# Designing a nanobody against an Imm63 family immunity protein

The target is an Imm63 family immunity protein from Burkholderiaceae, possibly just one domain of it: MIEATAIQDQIYKLGNRAAIPKDLLLLRTVSVGDGTPHLELKNGEFHYVIAERGLEFSRRKTTDLDNFLYWFFEAICSRFSFEYELHHRIVGQDPRRIAFAKRIELMNLINPTWAAKAQDDISSILVSSPYNDDV

The starting nanobody, numbered sequentially along its chain: QVQLQESGGGLVEAGGSLRLSCLGSGLIYIIIVMGWFRQAPGKEREFVASIEQMSNFKNYADSVKGRFTISRDNAKNTVYLQMSSLKPEDTAVYYCAGILFSGGAVWGQGTQVTVSS

Modelled complex:
């Protein structure tokens, strides 16, 4: 079983490829209570857990470290991309256009295979929720 | 500034069905997971179901699996909870909530569901 410190070291290496500040790459192993996702290592499984003030909202499980790291970085890249959009906002344009493009750019720097997965997820979102520039 | 508002609650007979809606307004795309919770009088708020924004991954409490279905209509900025085979034990105020990328949760005001025996 891999230890949390080894996972943290991998996260620092991968995040550095996209120049993500180290303080945003901290792997939490206990709930902070504010909805920040955290890792629980149980019986050879990686649990990706979202909880707020003691209330669990979501728990994903995988035996594959690559899947867990994808979830971890997808969340960070999404947060960065929406922050990026806020500073580059185009009035009358769906903010997801800039945010989604930025997410794929960051994921490509980190892991091109994950960028392909993220593109598939975005395509699925756009099928049910096409861009809307009526703003 | 994200706001959530529930609707669709009411009185229903045991075995019946209701659909709850959670309408989001404001910057709703910064929500990472949307969930439904419920609270009966004198009891603690408990998890019912959730749906993640980016993956459509869904979670259900054991007590509602097979009876309740969570879904999302992104065009209407609405998350639904379809409740079937309702039991008196499902009587509660139902709240929708979302976890923000920035941390913390936003909660709706709640909608009453009452299941008569």

All structures and outcomes here are computed predictions, not experimental measurements.

## Around the target's Phe82

The first variant changes Phe101 to Tyr in the binder's CDR3, and predicted affinity is essentially unchanged. Phe101 lies against the target's Ser78, Arg79 and Phe82. Tyrosine keeps the ring against Arg79 and Phe82 and adds hydrogen bonds to the target's Glu83 and, through its backbone, Arg79. These may merely repay the cost of removing polar groups from water. The starting design stays.

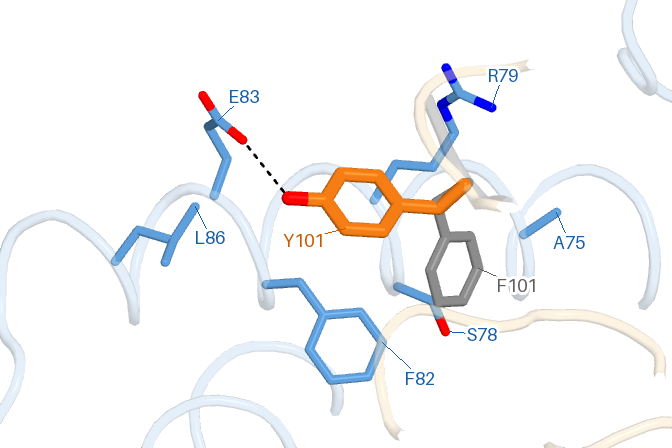
Phe101 to Tyr near the target's Arg79, Phe82 and Glu83, with the old side chain gray, the new one orange and target residues blue. Only one of the repeated predictions is pictured each time, with dashes for its possible hydrogen bonds; a bond that most other predictions lack is treated as absent in the text.

Changing Leu27 to Tyr and Gly35 to Ile, both in CDR1, is expected to reduce affinity. Leu27 only grazes the target's Arg89, whereas tyrosine settles against Phe82, Leu86, Arg89 and Pro95 and hydrogen-bonds to Glu85 and the Phe82 backbone. Ile35 reaches the target's Phe57, but the binder's Ala97 loses that ring, and other contacts drop away. The larger side chains may displace their neighbors, though neither can be blamed alone.

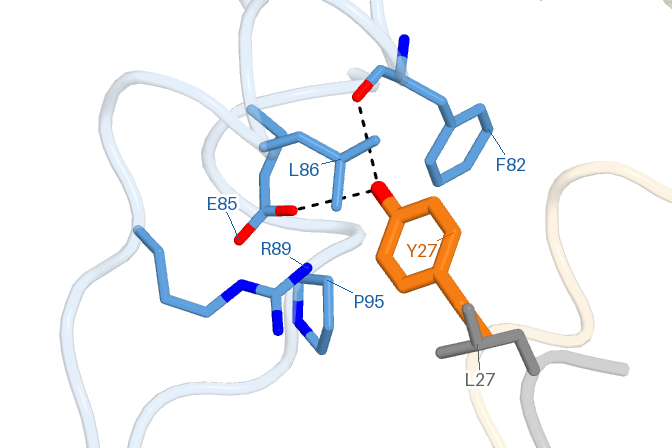
Leu27 to Tyr among the target's Phe82, Glu85, Leu86, Arg89 and Pro95.

On its own, Leu27 to Met ranks level with the starting design. Methionine skims the target's Arg89 just as leucine does, so this swap of hydrophobic side chains at the rim seems to matter little.

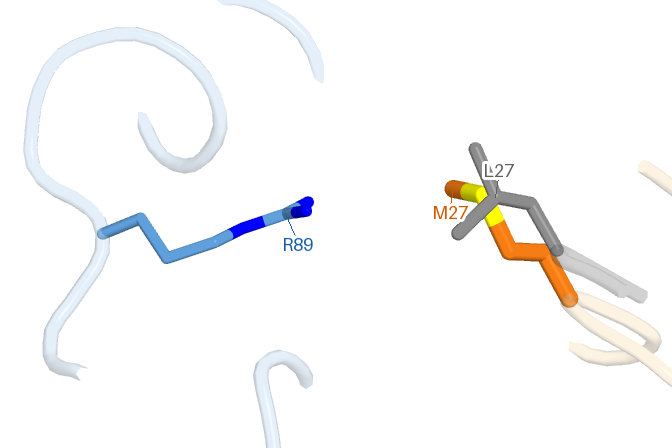
Leu27 to Met beside the target's Arg89.

## The target's strands and Phe57

Ser55 to Thr in CDR2, together with Ala97 to Arg in CDR3, scores far below the starting design. Threonine loses serine's hydrogen bond to the target's Arg60. Arg97 keeps alanine's contact with the target's Phe57 and forms a salt bridge with its Glu52, but also approaches its positively charged Arg53. Repulsion and crowding could outweigh the salt bridge, and the lost hydrogen bond may add to the cost.

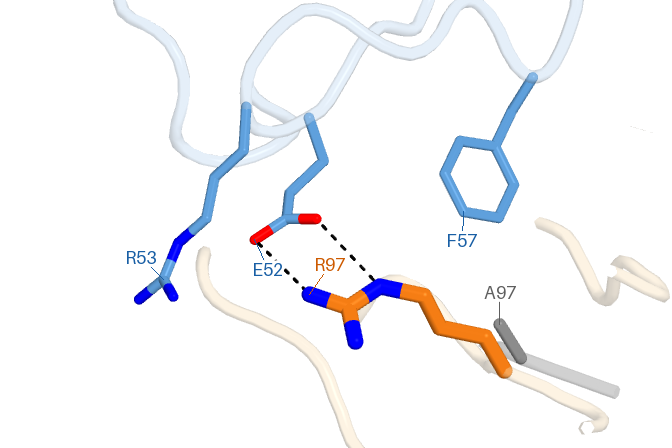
Ala97 to Arg near the target's Glu52, Arg53 and Phe57.

The next variant combines Tyr29 to Gly and Gly35 to Asp in CDR1 with Ser50 to Leu and Asn59 to Arg in CDR2. Predicted affinity is much lower, and the binder cannot be placed reliably. Originally, Tyr29 meets the target's Phe82, Pro95 and Arg89, while Ser50 and Asn59 hydrogen-bond to its Phe57 backbone and Ser58, respectively. Removing a ring, replacing those polar groups and putting a charge near the target's Phe57 could each contribute.

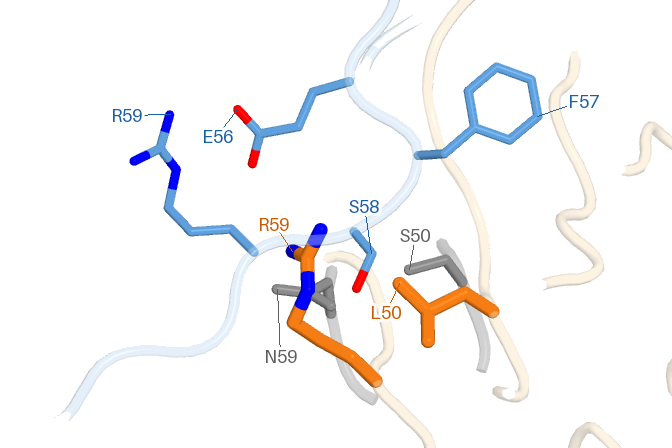
Asn59 to Arg and Ser50 to Leu alongside the target's Glu56, Phe57, Ser58 and Arg59.

Val33 to Arg in CDR1 plus Glu52 to Lys in CDR2 is predicted to be severely damaging, again leaving the binding geometry uncertain. Val33 normally covers the target's Ile50 and Phe57, a greasy surface ill suited to a charge. The binder's Glu52 hydrogen-bonds to the target's Ser58 and forms a salt bridge with Arg60, an attraction that lysine would probably turn into repulsion.

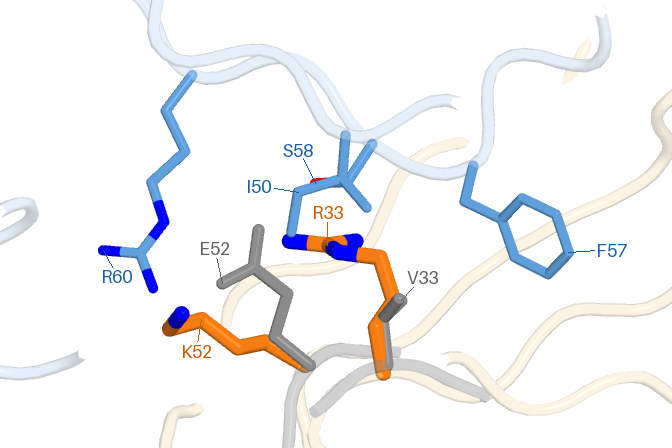
Glu52 to Lys and Val33 to Arg, superimposed on the earlier design's pose, with the target's Ile50, Phe57, Ser58 and Arg60.

Another variant carries Tyr29 to Phe in CDR1, Ser55 to Gln and Asn59 to Asp in CDR2, and Gly103 to Ser in CDR3. It ranks about even with the starting design, which is kept. Phe29 gives up the hydrogen bond to the target's Arg89 but stays against Phe82 and Pro95 and adds Arg96, suggesting that the ring matters more than the hydroxyl. Gln55 preserves the bond to the target's Arg60, Asp59 loses the one to Ser58, and position 103 remains marginal beside Asp34.

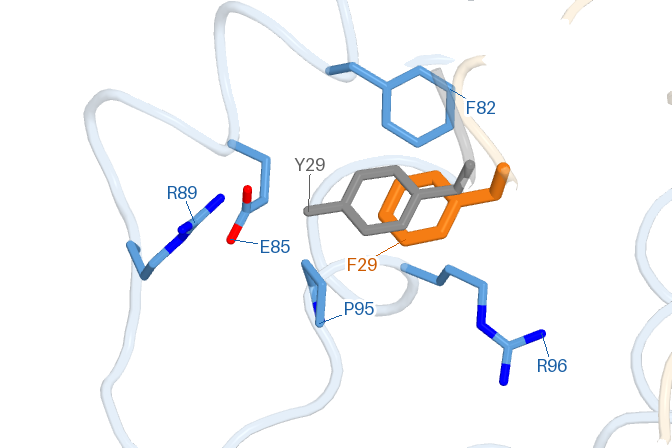
Tyr29 to Phe near the target's Phe82, Arg89, Pro95 and Arg96.

Combining Gly35 to Arg in CDR1, Ser55 to Gly in CDR2, and Ile99 to Phe and Ala105 to Asp in CDR3 is expected to reduce affinity sharply. No dependable complex emerges, so explanations rest on the old contacts. Arg35 and Phe99 may overfill the space around the target's Phe57, where Ile99 sits. Gly55 has no side chain to bond with the target's Arg60, and Asp105 would put a negative charge where alanine meets the target's Glu52.

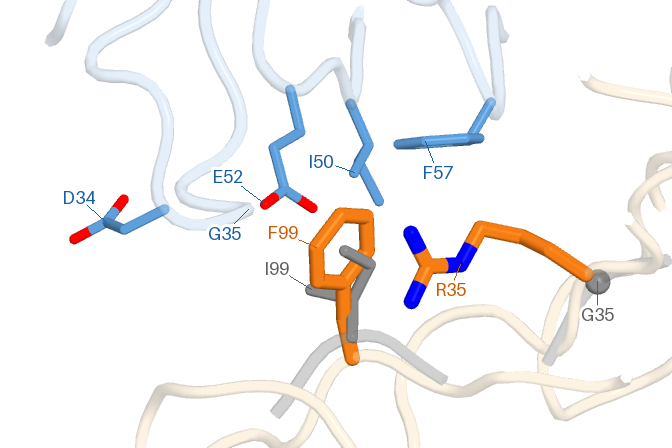
Ile99 to Phe and Gly35 to Arg near the target's Gly35, Ile50, Glu52 and Phe57.

With Gly35 to Ala in CDR1 and Ile99 to Val in CDR3, predicted affinity is higher. Alanine's methyl group rests against the target's Phe57, which glycine hardly reaches. The shorter valine retains the target's Gly35, Ile50 and Phe57 while letting go of its Glu52. Adding a carbon on one side and trimming one on the other may fit the ring better, although the effects cannot be separated. This becomes the best design so far.

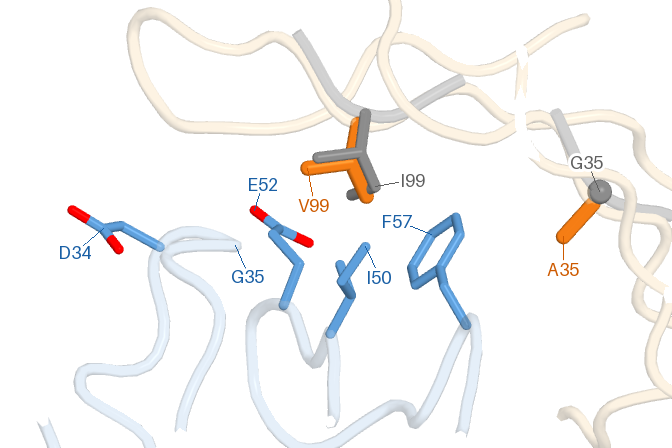
Ile99 to Val and Gly35 to Ala around the target's Ile50, Glu52 and Phe57.

## Between the target's strands and helices

On that background, Ile32 to His in CDR1 ranks higher and is carried forward. Isoleucine contacts the target's Ile50, and histidine extends this to Tyr48, perhaps because its flat ring suits an aromatic neighbor. Nearby contacts shift too: the binder's Ile30 now meets the target's Phe82, and Tyr29 trades its hydrogen bond to the target's Arg89 for contact with Arg96. The predicted gain belongs to this mutation, but may partly reflect the loop resettling.

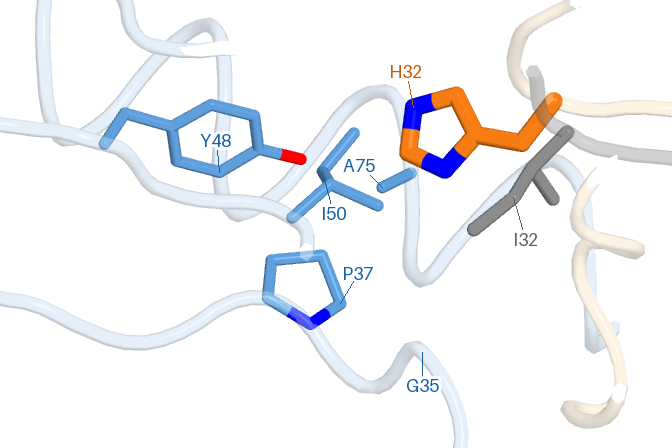
Ile32 to His near the target's Pro37, Tyr48 and Ile50.

Next come Met34 to Val in CDR1, Gln53 to Met and Lys58 to Ile in CDR2, and Phe101 to Tyr in CDR3. The variant scores above the best design so far and replaces it. Positions 34 and 58 make no consistent target contact before or after, and 53 still only brushes the target's Ile125. Tyr101, like phenylalanine, lies along the target's Ala75, Ser78, Arg79 and Phe82. The binder's Met54 gains the target's Phe100 and its Glu52 sits closer to Ser58, but the mutated residues' own contacts do not explain the improvement.

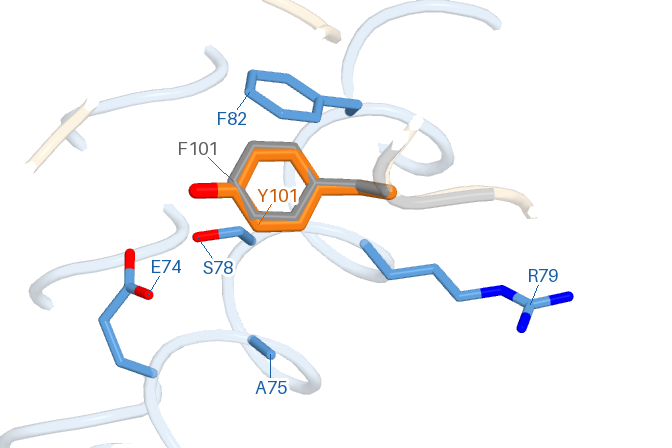
Phe101 to Tyr along the target's Ala75, Ser78, Arg79 and Phe82.

Pairing Ile30 to Gly in CDR1 with Tyr101 to Arg in CDR3 ranks far lower. Both original residues touch the target's Phe82, and neither replacement does. Arg101 also leaves the target's Arg79 and is only loosely near Ala75 and Ser78. Uncovering this helix face is a likely cause, and a positive side chain is a poor chemical match for Arg79.

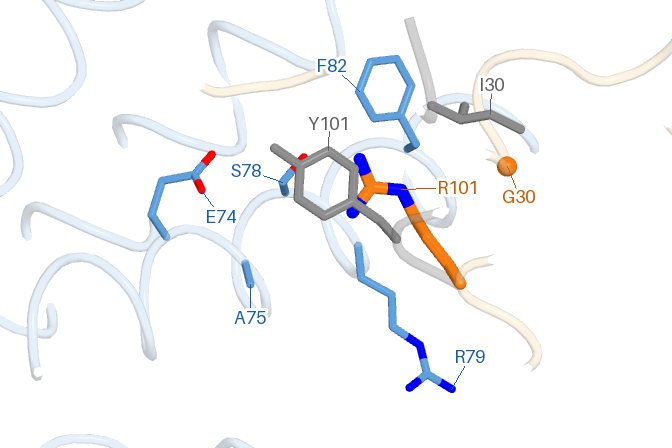
Tyr101 to Arg and Ile30 to Gly near the target's Ala75, Ser78, Arg79 and Phe82.

## The strand edge and the binder's loops

Ala35 to Ser in CDR1 with Ser102 to Gln in CDR3 is predicted to be tolerated, without a gain, and is not kept. Serine maintains alanine's contact with the target's Phe57 and hydrogen-bonds to its backbone, while the binder's framework Phe47 loses touch with that residue. These changes may cancel. Either side chain at 102 just skirts the target's Arg79.

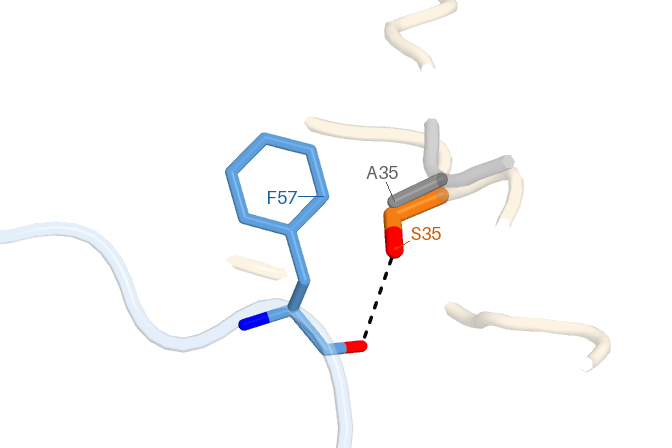
Ala35 to Ser beside the target's Phe57.

Met53 to Gly in CDR2 leaves predicted affinity about where it is. Both residues make only glancing contact with the target's Ile125, so the methionine side chain appears dispensable. The binder's Glu52 loses its hydrogen bond to the target's Ser58 with no evident penalty. Met53 stays.

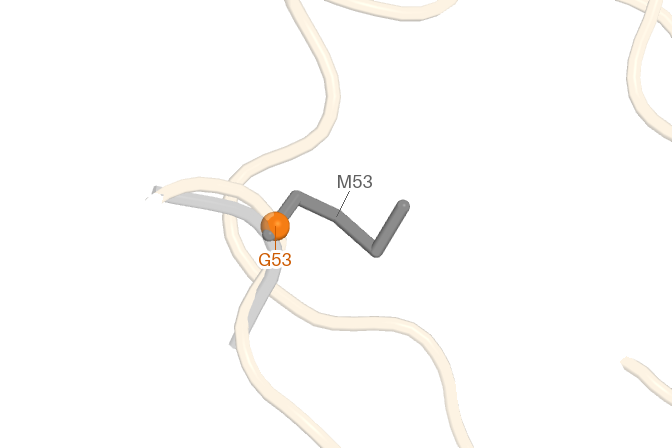
Met53 to Gly, with no target residue near enough to be drawn.

Asn59 to Arg in CDR2, this time alone, scores on a par with the best design so far and is not adopted. Asparagine hydrogen-bonds to the target's Ser58 and the backbone of its Arg59. Arginine exchanges those bonds for packing and a salt bridge with the target's Glu56, but brings its charge close to the target's own Arg59. The gains and costs plausibly balance.

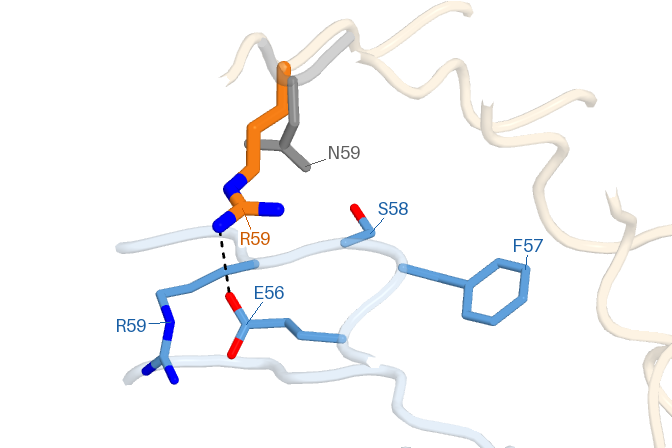
Asn59 to Arg near the target's Glu56, Ser58 and Arg59.

A variant with Tyr29 to Asp in CDR1, Asn59 to Leu in CDR2, and Tyr101 to Trp and Gly103 to Tyr in CDR3 has lower predicted affinity. Asp29 gains a salt bridge with the target's Arg89 but abandons Pro95 and Arg96. Leu59 touches the target's Ser58 without asparagine's hydrogen bonds, and Tyr103 adds little. Trp101 and the binder's Ile30 both lose the target's Phe82, while Met54 shifts toward it from Phe100 and Ile125. Disrupted hydrophobic packing may be the cost, though no mutation is isolated.

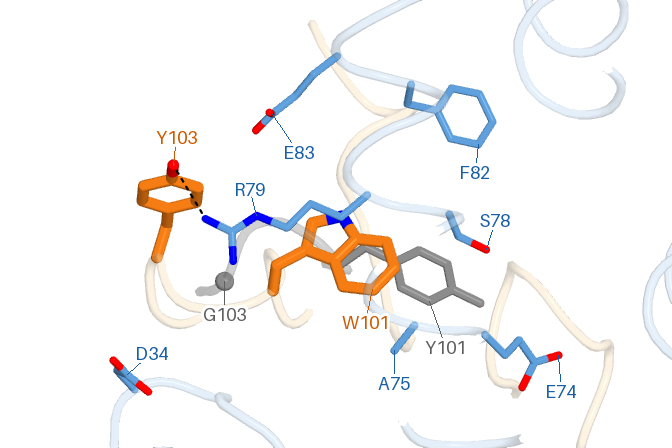
Tyr101 to Trp and Gly103 to Tyr near the target's Asp34, Ser78, Arg79 and Phe82.

Changing His32 to Met and Val33 to Phe, neighbors in CDR1, is expected to reduce affinity greatly. Met32 largely loses histidine's contact with the target's Ile50. Phe33 keeps valine's contacts with the target's Ile50 and Phe57 and reaches Ser58, which the binder's Glu52 no longer engages. The larger ring may wedge the surfaces apart, but losing histidine could matter as well.

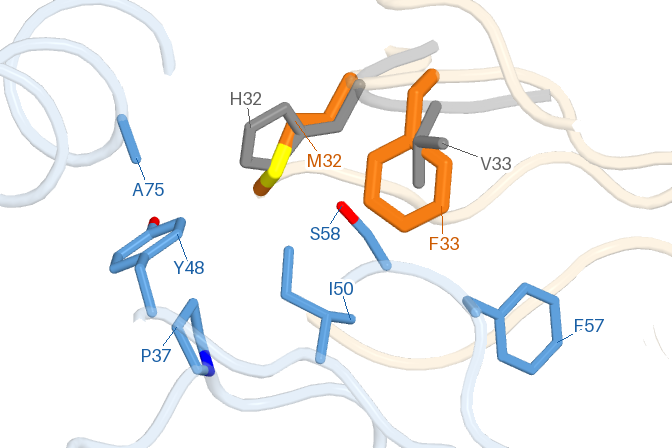
Val33 to Phe and His32 to Met near the target's Tyr48, Ile50, Phe57 and Ser58.

## What this target favors in a binder

The best design overall carries Ile32 to His, Met34 to Val, Gly35 to Ala, Gln53 to Met, Lys58 to Ile, Ile99 to Val and Phe101 to Tyr. It ranks far above the starting design, and its interface is predicted with confidence.

Its sequence is: QVQLQESGGGLVEAGGSLRLSCLGSGLIYIIHVVAWFRQAPGKEREFVASIEMMSNFINYADSVKGRFTISRDNAKNTVYLQMSSLKPEDTAVYYCAGVLYSGGAVWGQGTQVTVSS

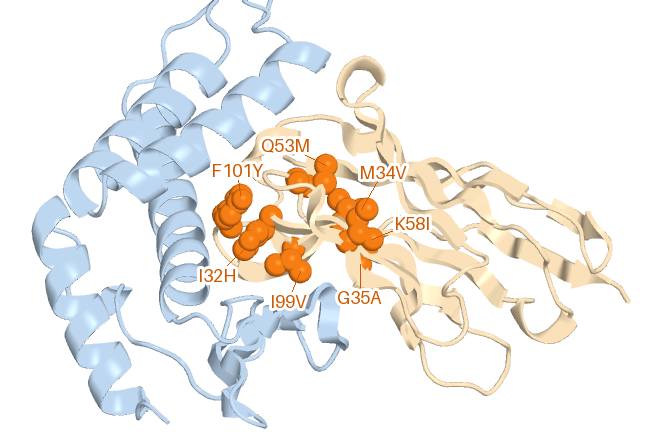
The final complex, with the target pale blue, the binder pale orange and side chains that differ from the start as orange spheres.

The predictions favor a snug hydrophobic cradle for the target's Ile50, Leu55 and Phe57. The binder builds it from compact Val33, Ala35, Ala97 and Val99, backed by the framework's Phe37, Phe47 and Trp107. Serine also fits at 35. Histidine at 32, beside the target's Ile50, is the only mutation shown to raise predicted affinity by itself.

Around the target's Phe82, the models favor rings at binder positions 29 and 101, either Phe or Tyr, with Ile30 alongside. Along the strand edge, they support keeping the binder's polar Ser50, an acidic Glu52 facing the target's Arg60, and a hydrogen-bonding Ser or Gln at 55. Binder positions 53 and 59 appear more forgiving.

The predictions argue against bulky or charged residues in the cradle, positive charge facing the target's Arg60, and uncovering its Phe82, although this evidence comes from combined mutations. New salt bridges and hydrogen bonds often bring no predicted gain here, so the models favor getting the shape right first.